Client: What is the target?

Consultant: Acyl carrier protein from Cyanophora. The site is largely helical, with acidic residues such as Asp38, Glu79 and Glu80 alongside Tyr40, Tyr74, Met75 and Phe84.

Client: The target sequence, possibly a single domain, is: MSLSEQAILEQDKNIVSNIVQDILCEQISIEKTELNLDLYIYEDLKIDSLDLVEIIKQIEEKFDIKIDDSKILYMNTLEEFIDFTLQTIYMKHGFEYLQNKQF

The starting nanobody, numbered sequentially rather than by an antibody scheme, is: QVQLQESGGGLVQAGGSLRLSCAASGSDFIILSVGWYRQAPGKQRELVAHSTSRGRTRYADSVKGRFTISRDNAKNTVYLQMNSLKPEDTAVYYCNALAALSEYGAGLYWGQGTQVTVSS

Consultant: The structures and binding effects here may be plausible, but all are computed, not measured.

Client: Any binding benefit from T52Y?

Consultant: None. It's a large predicted liability. In CDR2, the binder's Thr52 hydrogen-bonds to target Asp38 and rests against Tyr40. Tyrosine yields no reliable pose, perhaps because its ring cannot fit.

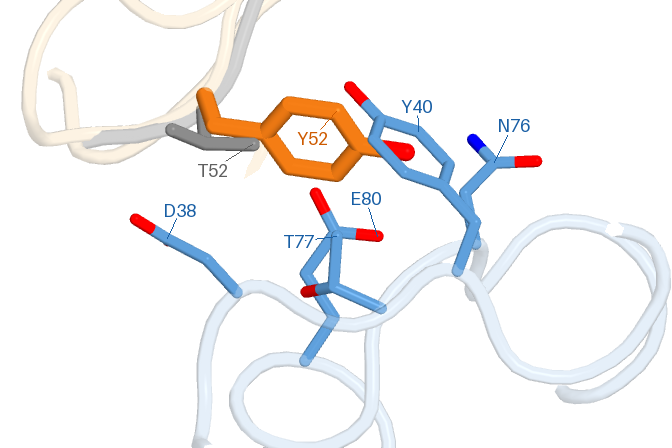
T52Y overlaid on the earlier pose near target Asp38 and Tyr40, with the old side chain gray, the new one orange and target residues blue. The close-ups each come from a single predicted structure, whose polar contacts are dashed; a bond that most other predictions lack is treated as absent in the text.

Client: Does binding survive R54Q+R58Y+S102M intact?

Consultant: Yes, predicted intact, but the start remains the best design so far. In CDR2, Gln54 gives up salt bridges to target Asp38 and Glu79, while Tyr58 trades one with Asp44 for a hydrogen bond to Glu43. CDR3 position 102 still only grazes target Met1. Gains and losses may cancel.

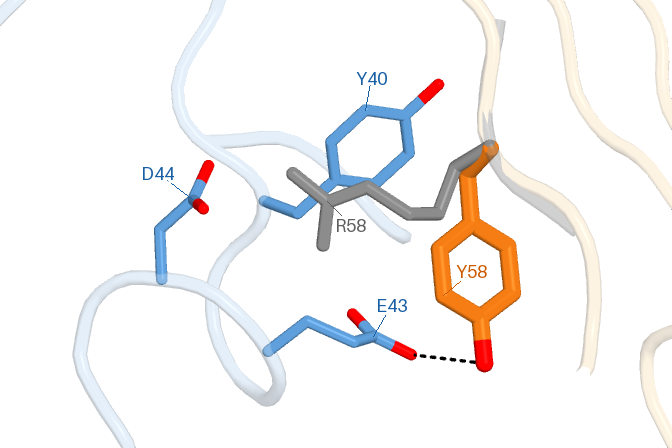
R58Y with target Tyr40, Glu43 and Asp44.

Client: Rate L98F as positive, negative, or null for affinity.

Consultant: Strongly positive in the predictions, so it carries forward. The binder's Leu98, in CDR3, lies against target Met75 and Glu80. Phenylalanine keeps both and reaches Asp83 and Phe84, so its broader ring probably fills this partly hydrophobic patch better.

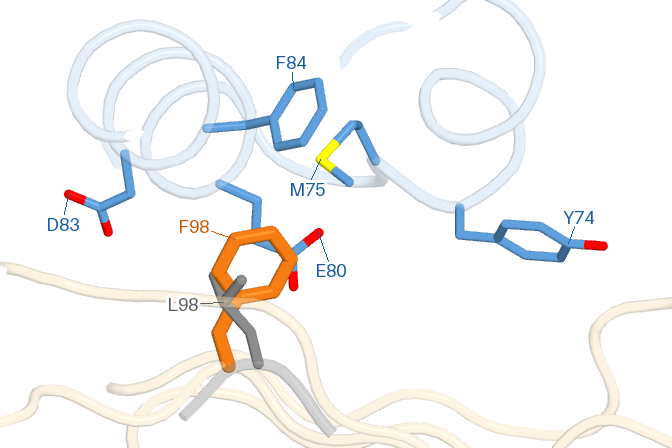
L98F with target Met75, Glu80, Asp83 and Phe84.

Client: Is S33G+S102A+Y104L expected to be affinity-enhancing or affinity-reducing?

Consultant: Expected to be reducing, against the best design so far. Glycine removes the hydroxyl that bonds CDR1's Ser33 to target Glu80. In CDR3, Leu104 loses tyrosine's packing on target Phe95, while Ala102 retains the Met1 contact. No single mutation can take the blame.

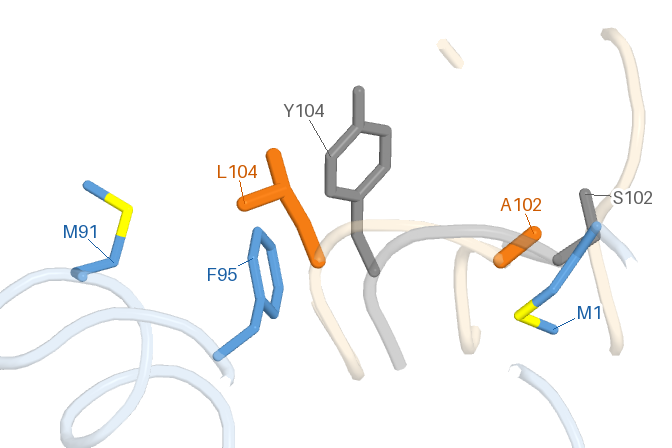
Y104L and S102A with target Met1 and Phe95.

Client: Rate G105E: helps, hurts, or neutral?

Consultant: It hurts badly in the predictions. This CDR3 position merely brushes the target, at Leu9 before and Gln87 after. Elsewhere, some contacts form, but binder Ser53 loses its hydrogen bond to target Glu79 and binder Phe98 leaves Phe84. The cost may come from a shifted pose.

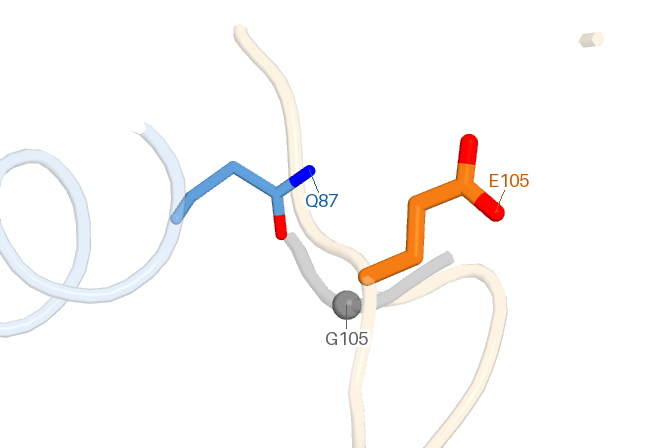
G105E near target Gln87, with the old binder overlaid on the new pose.

Client: Any binding benefit from R58N+A106V+G107D?

Consultant: Yes, a predicted benefit, and all three join L98F. Binder Asn58 replaces arginine's salt bridge, by now with target Glu43, with a hydrogen bond. In CDR3, Val106 sits against target Asp83 as alanine does, and Asp107 gains a salt bridge to target Lys71. That charge pairing may contribute, but its effect isn't isolated.

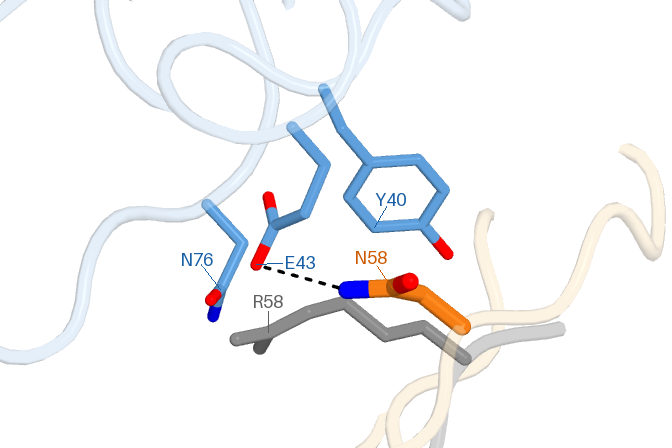
R58N with target Tyr40 and Glu43.

Client: Does binding survive G105P intact?

Consultant: Yes, it's predicted to hold level, and the mutation isn't kept. Proline adds packing against target Tyr90 and Phe95 that glycine lacks, but binder Asp107 loses its bridge to Lys71, possibly offsetting the gain.

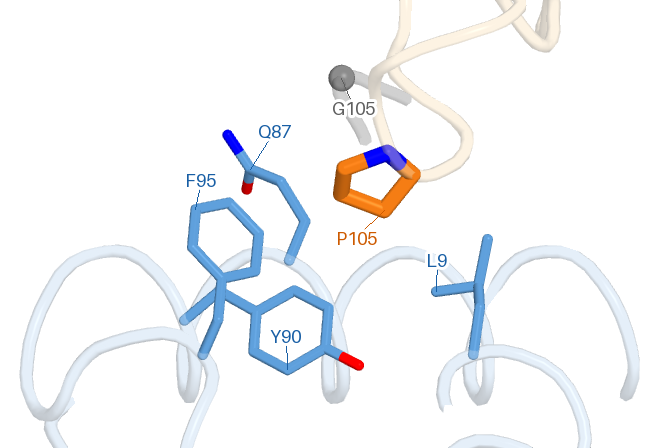
G105P with target Tyr90 and Phe95.

Client: Rate R56K+N58W+F98Y as positive, negative, or null for affinity.

Consultant: Null, most likely, by prediction, so none is kept. CDR2's Lys56 preserves the salt bridge to target Asp44 but loses a hydrogen bond to Asp38's backbone. Binder Trp58 covers target Tyr40 and Glu43 without asparagine's hydrogen bond, while binder Tyr98 adds one to the target backbone at Tyr74. The Lys71 bridge also goes. These exchanges seem to balance.

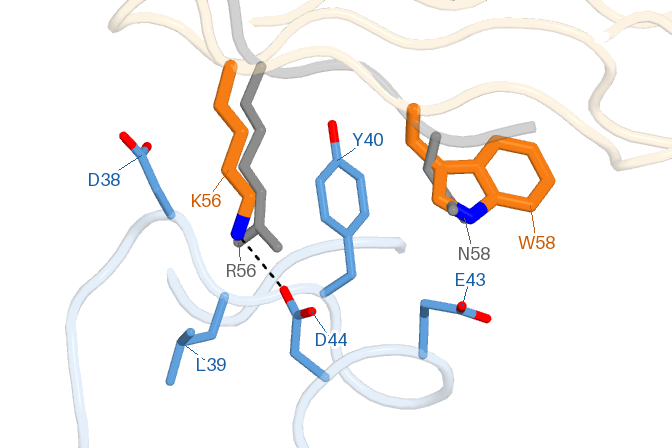
R56K and N58W with target Asp38, Tyr40, Glu43 and Asp44.

Client: Is Y104M expected to be affinity-enhancing or affinity-reducing?

Consultant: Expected to be neither, so tyrosine stays. Methionine gives up the packing on target Phe95 and only skims Gln87, suggesting the binder's ring here is dispensable.

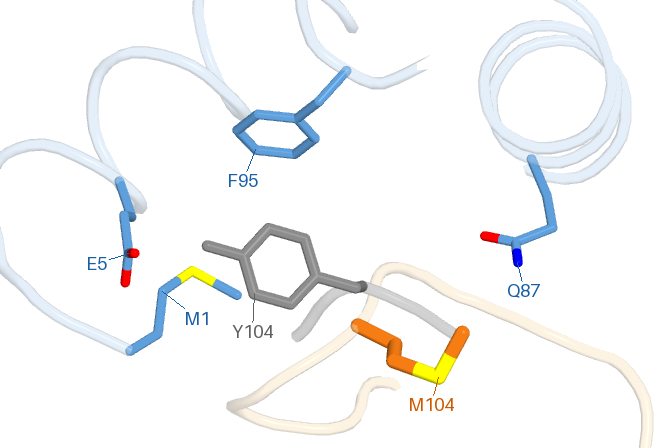
Y104M with target Gln87 and Phe95.

Client: Rate L32N: helps, hurts, or neutral?

Consultant: Predicted neutral, and not kept. Either side chain at this CDR1 position scarcely reaches target Asp83, which may be why polarity matters little.

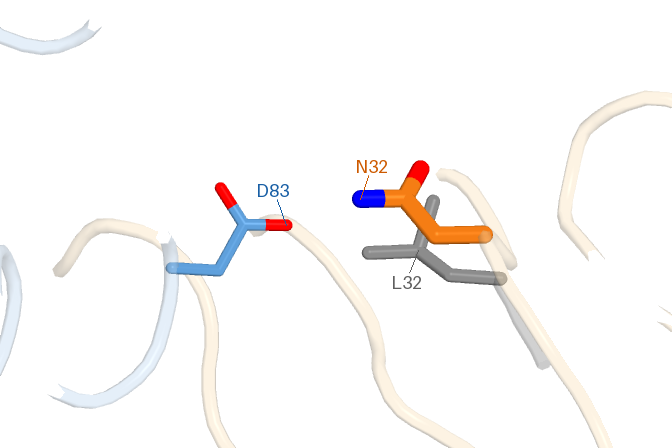
L32N with target Asp83.

Client: Any binding benefit from T52S?

Consultant: Yes, a predicted benefit, making this the best design so far. Serine keeps the hydrogen bond to target Asp38 but sheds threonine's methyl group and its packing. Binder Arg56 now leans on Asp38, and binder Phe98 regains Met75 and Asp83. The smaller residue may let the surfaces settle together.

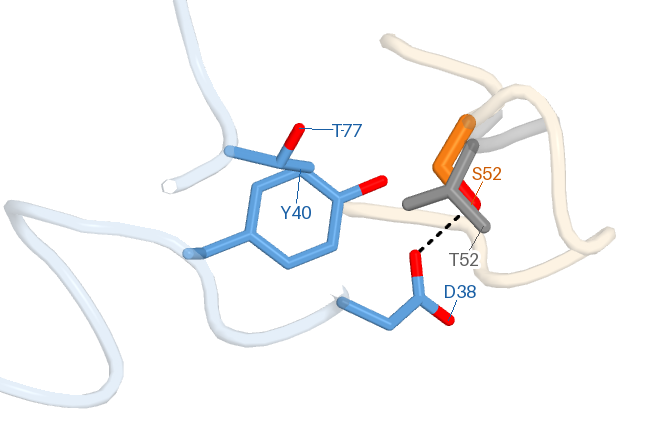
T52S with target Asp38 and Tyr40.

Client: Does binding survive E103G intact?

Consultant: Yes, intact as modelled, though the mutation isn't adopted. CDR3's Glu103 rests on target Met1, whereas glycine makes only glancing contact with Met1 and Leu9. That packing appears to contribute little.

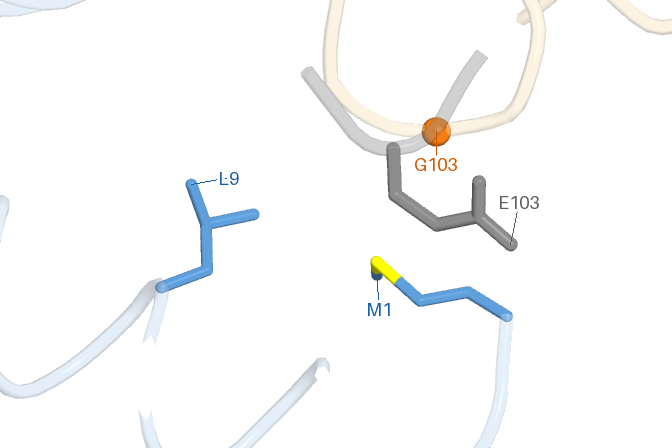
E103G with target Met1 and Leu9.

Client: Rate G105E on this newer background as positive, negative, or null for affinity.

Consultant: Null, most likely, in this prediction, so glycine stays. Both residues just brush target Gln87, and the other contacts hold. The earlier penalty may depend on the surrounding sequence, but local contacts don't explain the difference.

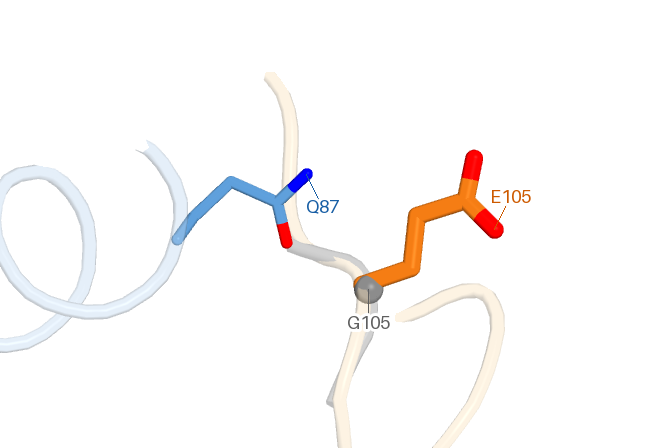
G105E with target Gln87.

Client: Is S52E expected to be affinity-enhancing or affinity-reducing?

Consultant: Expected to be sharply reducing. Serine's hydrogen bond gives way to a negative charge beside target Asp38. Repulsion probably outweighs a salt bridge that binder Arg54 gains there. With the tyrosine result, this suggests the position needs something small and uncharged.

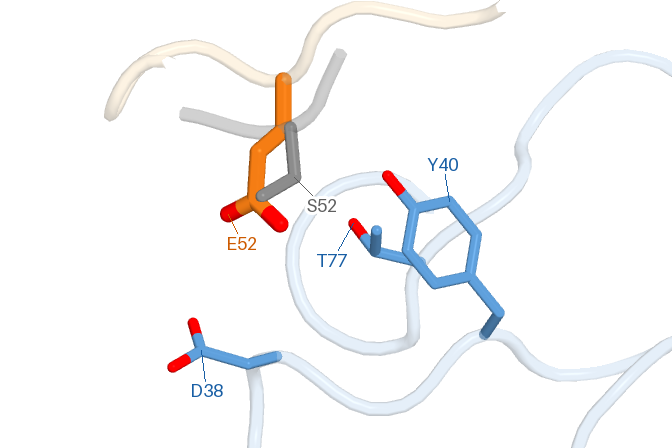
S52E with target Asp38 and Tyr40.

Client: Rate H50F: helps, hurts, or neutral?

Consultant: It's predicted to hurt greatly. CDR2's His50 hydrogen-bonds to target Tyr40 and Glu80 and nestles against Asn76. Phenylalanine gives no dependable pose, plausibly because its ring cannot make those hydrogen bonds.

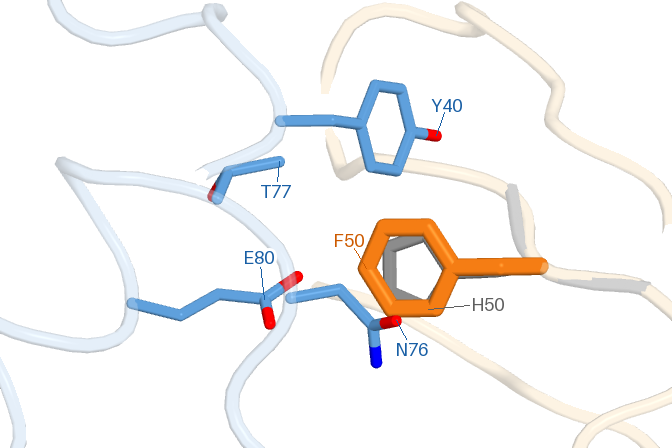
H50F overlaid on the earlier pose, with target Tyr40, Asn76 and Glu80.

Client: Any binding benefit from I31L+V106L+D107E?

Consultant: None. It's a predicted liability. CDR1 position 31 has no lasting target contact either way. Binder Leu106 keeps valine's contacts with target Asp83 and Gln87, adding a backbone hydrogen bond to the latter, and binder Glu107 keeps the Lys71 bridge. The contacts don't account for the decline.

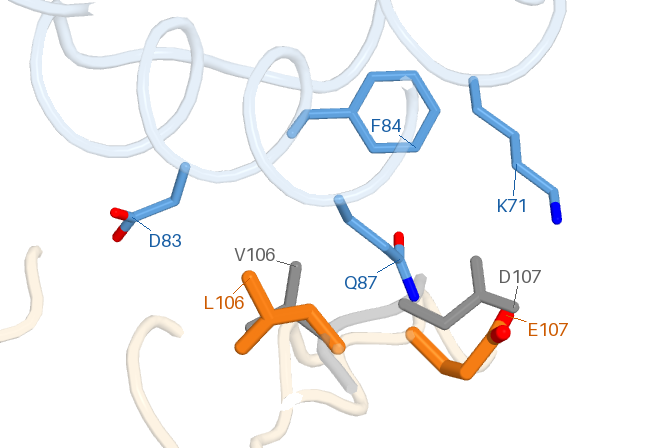
V106L and D107E with target Lys71, Asp83 and Gln87.

Client: Which design is best overall?

Consultant: The one carrying T52S+R58N+L98F+A106V+G107D, predicted to bind far better than the start, with a confidently modelled interface.

Its sequence is: QVQLQESGGGLVQAGGSLRLSCAASGSDFIILSVGWYRQAPGKQRELVAHSSSRGRTNYADSVKGRFTISRDNAKNTVYLQMNSLKPEDTAVYYCNAFAALSEYGVDLYWGQGTQVTVSS

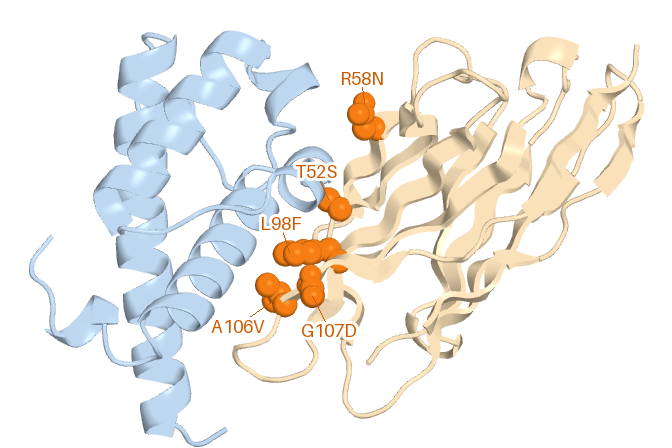
The final complex, with the target pale blue, the binder pale orange and side chains that differ from the start as orange spheres.

Client: What does this target want from a binder?

Consultant: The predictions favor polar partners for its acidic surface: binder His50 and Ser33 for target Glu80, a small Ser52 for Asp38, Ser53 and Arg54 for Glu79, and a basic residue at binder position 56 for Asp44. They favor an aromatic ring at binder position 98, against target Met75 and Phe84, and retain framework Tyr37 and Trp110 against target Tyr74. Binder Asn58, Val106 and Asp107 are favored as a group, with the aspartate facing target Lys71.

Binder positions 32, 103 and 104 look more forgiving. The predictions argue against bulk or negative charge at binder position 52 and a nonpolar ring at 50, and suggest caution with glutamate at 105.